# Reshaping a minibinder for an archaeal MarR regulator

The surface in question was mostly helical: a stretch rich in leucine and isoleucine, interrupted by a glutamate and small polar residues, with a second helix and charged loop residues nearby. It belongs to a MarR family transcriptional regulator from Candidatus Bathyarchaeota, and the sequence used may represent just one domain.

Target sequence: MEDLRRNALWLILVETARSLPMYKHHKAYVRDSVLPEEPEVSAEDLAHRLEMPLGEALVILAELRDGGAD

Starting binder, 92 residues in four helices: SSEEEELYERIREALKKGNVPESDEEVEAVAELFFSEPIPKYSKKEKKKIKKLEKKIKKELKKYLKERGKPGAEDKLLEKLQKVFREFRKSQ

Computed backbone of the complex, before any changes:
């Protein structure tokens, strides 16, 4: 149910997000500029604000929240 | 890279455990969510390449769903996906 992140399709989408040209820039911006001020920001807000695919935003948020702060 | 190798090992483990979409419809729904438009900053050429990537991923997953349970089905899927992403990265 909510274990989608262990699903093979989710992991393939992680590979997809990491292959997108702006991924590193978007992730760094979310880490450094968005999450400190808006720790509960939604993926939909990020996708809209940064003009990125919703799935890229989902992956970035999951990595930053589950992997802890780098 | 080691991160990519780790990711593919996780994909392999998920396939072996049956943590996969159950139908073509589920594959389509998740892909639509991930690749939803219309907002990306990417150029028209890059949007076209991303759309092509989406189609290839869906195609390989749907093939896998039909061949689940057959010997080597998981390894075949992983090999195909690695080629798909390798080609996508080179086109960037």

The structures were modeled, so read every effect on binding as a prediction, not a measurement.

Initially, the binder's first helix lay along target Ala8, Leu11 and Glu15, its second reached Leu13 and Leu54, and the following loop met Glu51 and Met22. Its last two helices covered the target from Leu9 to Leu20. A script chose the substitutions, and each candidate was compared with the best design so far, the parent sequence.

## Phe35 to Leu, Phe88 to Lys, Arg89 to His

The model rated this candidate much less likely to bind. In the parent, Phe35 and Phe88 had rested on target Thr16 and Ser19, respectively, while Arg89 formed a salt bridge with target Glu15. Losing both rings and that charge pair may have been too much, but the candidate had no reliable placement to inspect.

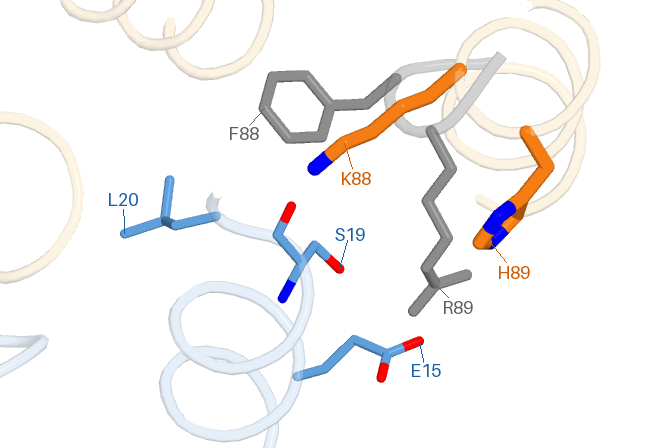
Phe88 to Lys and Arg89 to His, overlaid on the parent's pose near target Glu15, Ser19 and Leu20, with old side chains gray, new ones orange and target residues blue. Only one of the repeated predictions is pictured each time, with dashes for its possible hydrogen bonds; the text follows the consensus of the predictions, so the two can differ.

## Lys17 to Glu, Val20 to Ala, Phe34 to Ile

Together, these made binding more likely by the model, and the candidate became the parent sequence. Ile34 kept the phenylalanine's contacts with target Leu13, Thr16 and Gly55, though not Ala17, and the backbone hydrogen bond to Gly55 passed to binder Leu33. Glu17 grazed target Arg6, a potentially favorable charge pairing, while position 20 stayed peripheral. No substitution could be credited alone.

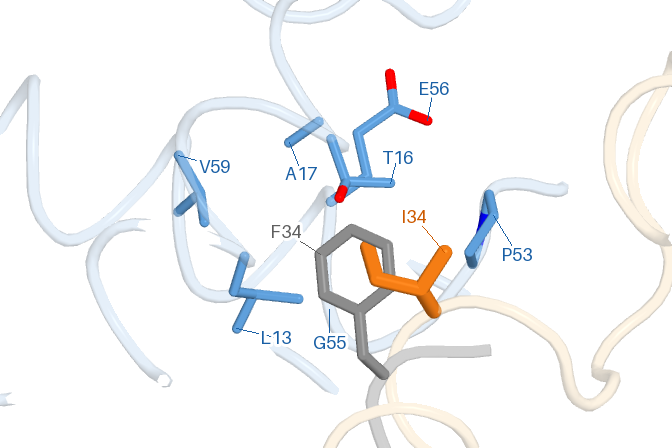
Phe34 to Ile beside target Leu13, Thr16, Ala17 and Gly55.

## Glu17 to Leu, Leu33 to Tyr

Predicted binding became much less likely. Leu33 had packed against target Leu54 and Leu58 and made backbone hydrogen bonds to Leu54 and Gly55. Tyrosine retained only the Leu54 packing, suggesting that its ring was too bulky to let the backbones meet. Leu17 lost the faint contact with target Arg6.

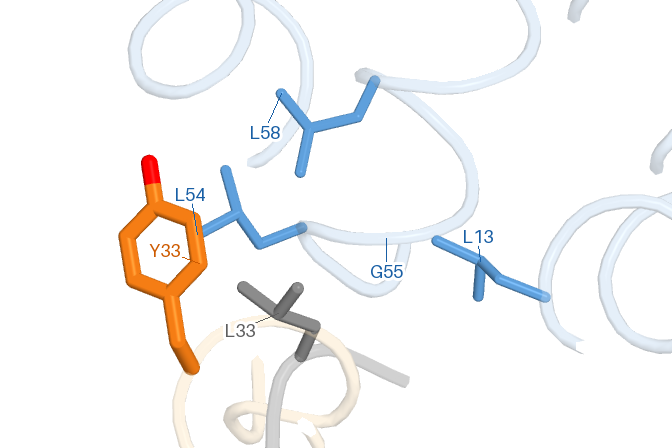
Leu33 to Tyr near target Leu13, Leu54, Gly55 and Leu58.

## Glu4 to Lys, Ile39 to Phe, Leu81 to Phe

This combination was far less likely to bind, according to the model. Lys4 removed a like-charge pairing with target Glu15 but hardly reached that residue. Phe39 lost the isoleucine's light contact with target Glu51 and Met52, and Phe81 still met target Ile12. These small differences did not explain so large a drop.

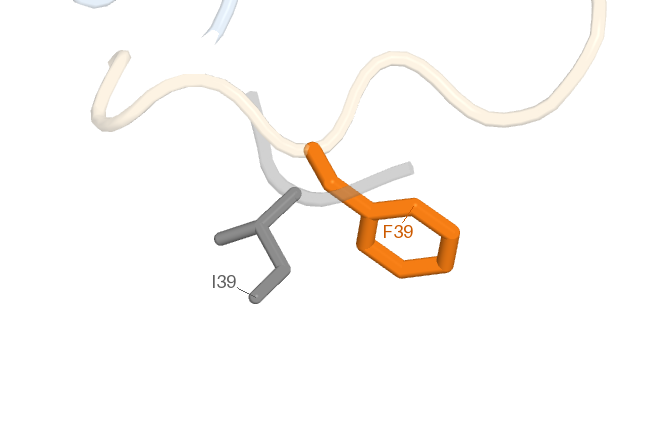
Ile39 to Phe, with the parent overlaid on the new pose and no target residue near enough to draw.

## Leu7 to Ala, Phe85 to Leu

The modeled chance of binding fell sharply. Leu7 had spanned target Leu11, Val14 and Glu15, whereas alanine reached only Glu15. Leu85 kept the ring's contacts with target Glu15 and Thr16, but binder Tyr8 lost its hydrogen bond and packing with Glu15. The smaller side chains probably left this helix face poorly covered.

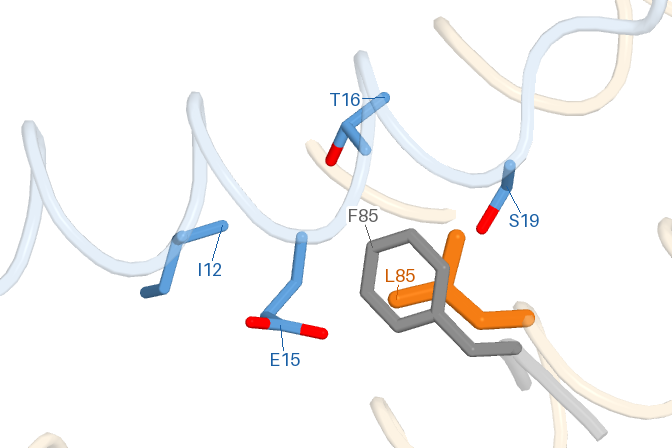
Phe85 to Leu against target Ile12, Glu15, Thr16 and Ser19.

## Val30 to Ile, Phe88 to Leu

By the model, this pair was much less likely to bind. Val30 had touched target Leu9 and Leu13; the larger isoleucine kept only Leu9. Leu88 still met target Ser19. Binder Leu33 lost target Leu58 and ceded its Gly55 hydrogen bond to binder Ile34, hinting that the second helix had shifted.

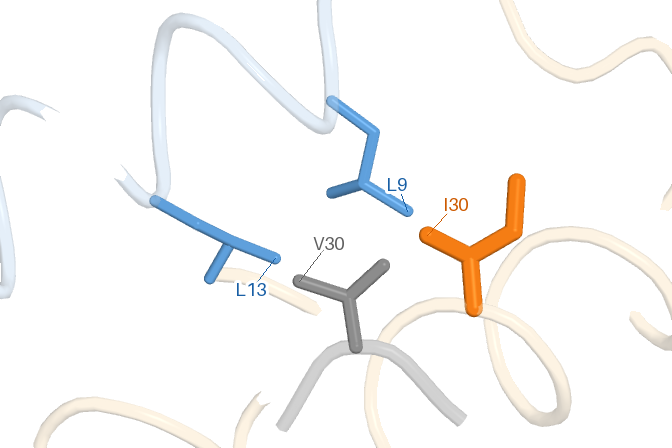
Val30 to Ile next to target Leu9 and Leu13.

## Lys41 to Pro, Tyr42 to Lys

Binding was predicted to be far less likely. Tyr42 had packed on target Pro21 and Met22 while hydrogen bonding to Glu56. Lys42 instead formed a salt bridge with target Glu51, which Pro41 no longer touched. An exposed charge pair was plausibly a poor trade for a ring providing both packing and a polar bond.

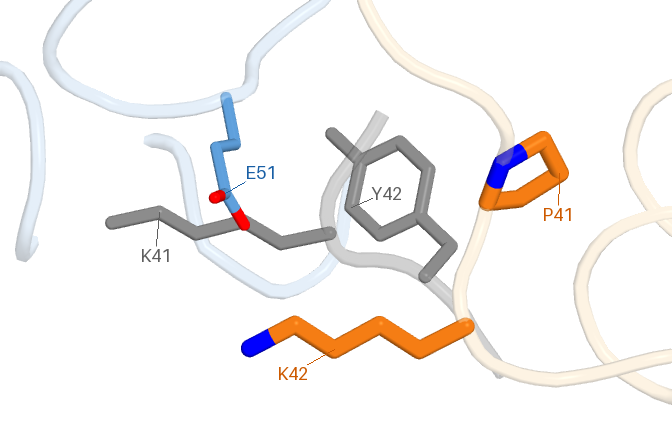
Tyr42 to Lys and Lys41 to Pro near target Glu51, with the parent overlaid on the new pose.

## Glu4 to Arg, Ala29 to Gly

The model judged this candidate more likely to bind, making it the new parent sequence. Glu4 had put a negative charge beside target Glu15, and arginine replaced that repulsion with a salt bridge, which the earlier lysine had not formed. Position 29 had no lasting target contact before or after. The bridge was therefore the likelier cause, though it was never tested alone, and binder Ile34 and Phe35 lost some packing.

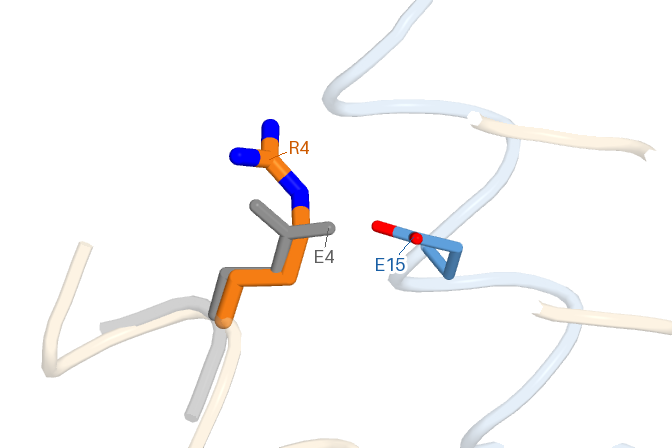
Glu4 to Arg beside target Glu15.

## Pro38 to Lys, Ile57 to Leu, Phe88 to Tyr

The predicted likelihood of binding stayed about the same, so the parent was retained. Tyr88 kept target Ser19 but lost Leu20, Leu57 settled against target Ile12, and position 38 remained clear of the target. Binder Ile34 gained packing while Tyr42 lost its bond to target Glu56, so gains and losses may have canceled.

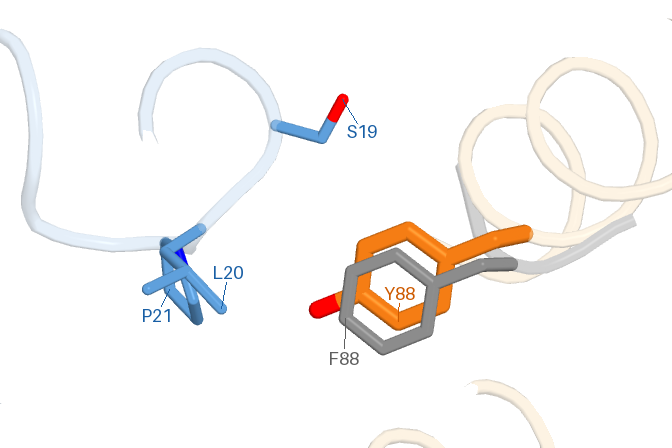
Phe88 to Tyr near target Ser19, Leu20 and Pro21.

## Asn19 to Lys, Ile34 to Leu, Leu53 to Ala

This candidate came out much less likely to bind in the model. Lys19 preserved the backbone hydrogen bond to target Ala8 but brought a positive charge near target Arg6. Ala53 gave up a slight contact with target Thr16. Leu34 added target Leu13 and Gly55 to its Thr16 contact, a reminder that extra packing need not improve a design.

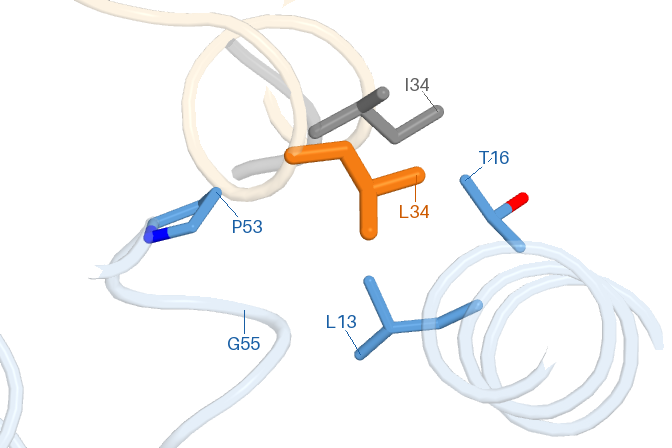
Ile34 to Leu among target Leu13, Thr16, Pro53 and Gly55.

## Asn19 to Lys, Leu61 to Ile

The model found binding less likely. Lys19 again sat near target Arg6, making repulsion a recurring suspect. Position 61 switched from target Leu9 to Ile12, however, and binder Leu33 lost its backbone bond to target Gly55, so charge may not have been the whole story.

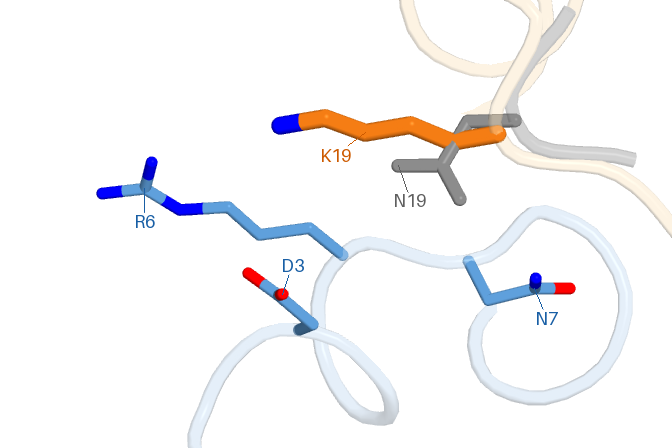
Asn19 to Lys near target Asp3, Arg6 and Asn7.

## Ile11 to Trp, Leu53 to Ser, Phe85 to Asn

These substitutions left the binder far less likely to bind, by the model. Phe85 had covered target Ile12, Glu15 and Thr16, but asparagine held only Glu15, and Ser53 also withdrew from Thr16. Trp11 reached target Ile12 as well as Leu11, which apparently could not offset the lost hydrophobic cover.

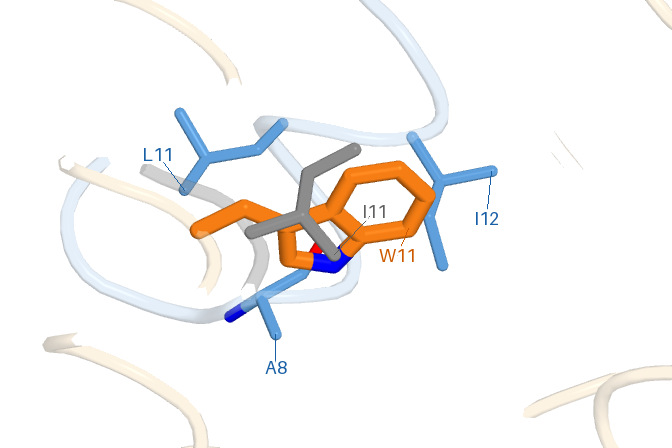
Ile11 to Trp against target Ala8, Leu11 and Ile12.

## Glu26 to Phe, Gln92 to Tyr

Modeled binding was much less likely. Glu26 had only brushed target Leu9, and Gln92 had been similarly marginal at target Pro21. The candidate could not be placed with confidence, and those slight original contacts offered no explanation.

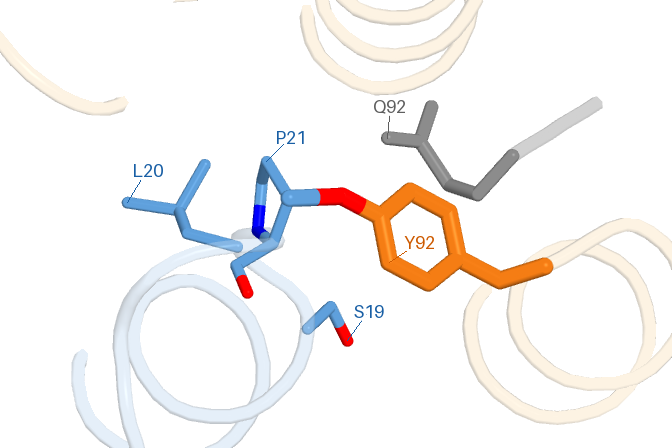
Gln92 to Tyr near target Ser19, Leu20 and Pro21.

## Ile50 to Tyr, Leu81 to Phe

This pair was less likely to bind in the prediction. Tyr50 kept target Leu20 and added Pro53, while Phe81 stayed on target Ile12. Binder Val30 and Leu33 both lost target Leu13, and Leu33's backbone bond to target Gly55 disappeared. The added bulk may have displaced the binder's second helix.

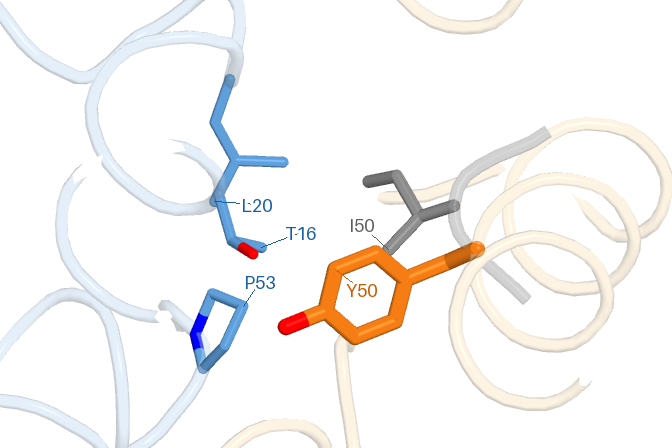
Ile50 to Tyr beside target Thr16, Leu20 and Pro53.

## Asn19 to Glu, Lys41 to Glu, Phe88 to Leu

The chance of binding declined in the model. Glu19 gained hydrogen bonds to target Asn7 and the Arg6 backbone but approached the like-charged target Glu2. Glu41 loosened from target Glu51, as might be expected between acids, and Leu88 lost target Leu20. With charges of both signs nearby, position 19 may have been better left neutral.

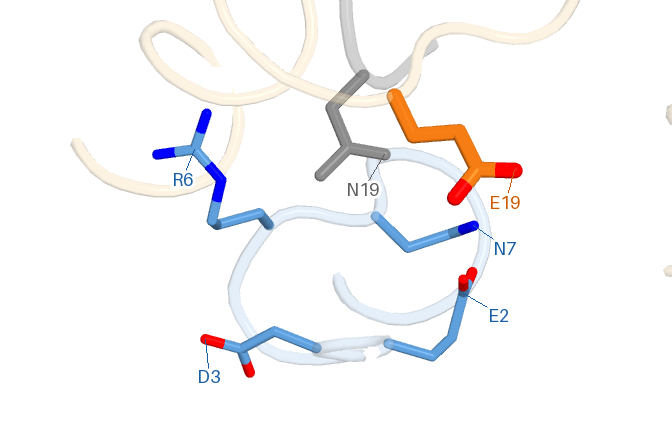
Asn19 to Glu near target Glu2, Asp3, Arg6 and Asn7.

## Ala14 to Trp, Pro40 to Met, Arg89 to Ser

By the model, this candidate was about as likely to bind as the parent, which stayed in place. Ala14 had touched only target Ala8, whereas tryptophan spread over Arg5 through Ala8 and Leu11. Met40 moved from target Glu51 to Pro53, and Ser89 gave up the salt bridge to target Glu15. The new packing may have balanced that loss.

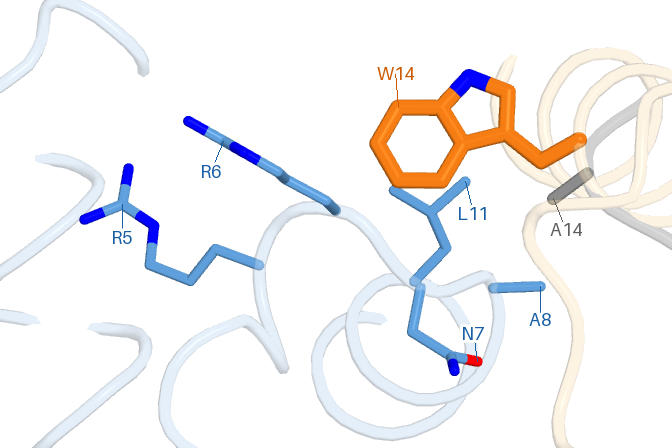
Ala14 to Trp against target Arg5, Arg6, Asn7, Ala8 and Leu11.

## The resulting design

The best design carried Lys17 to Glu, Val20 to Ala and Phe34 to Ile, followed by Glu4 to Arg and Ala29 to Gly. The model rated it far more likely to bind than the starting binder and was confident in its interface.

Final sequence: SSEREELYERIREALKEGNAPESDEEVEGVAELIFSEPIPKYSKKEKKKIKKLEKKIKKELKKYLKERGKPGAEDKLLEKLQKVFREFRKSQ

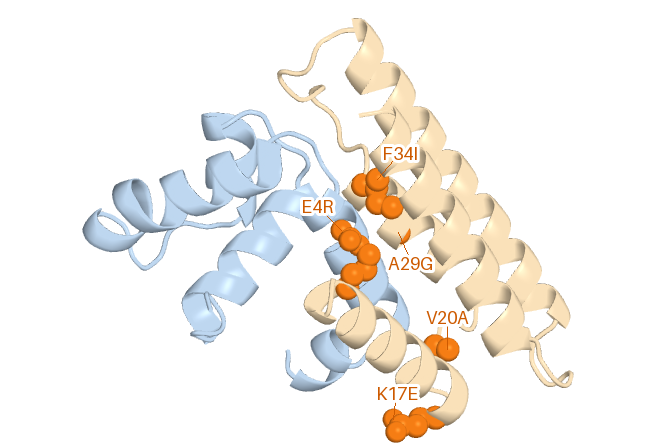
The final complex, with the target pale blue, the binder pale orange and side chains that differ from the start as orange spheres.

## What this target wants from a binder

Because substitutions came in groups, these preferences are inferences. The predictions favor hydrophobic cover along the target helix from Ala8 to Leu20, supplied by binder Leu7, Ile11, Leu81 and Phe85, with an aromatic ring at position 88. At target Glu15, they favor arginine at binder position 4 and a hydrogen bond from Tyr8. Binder Arg89 adds a salt bridge, but one candidate held level without it.

Around target Leu13 and Leu54, the predictions favor compact aliphatic side chains at binder Val30, Leu33 and Ile34, with Leu33's backbone bonded to target Gly55. In the binder's loops, they favor neutral Asn19, Lys41 beside target Glu51, and Tyr42 bridging target Pro21, Met22 and Glu56.

The predictions argue against shrinking binder positions 7, 53 or 85, placing rings at 33, 50 or 81, and bringing like charges together across the interface.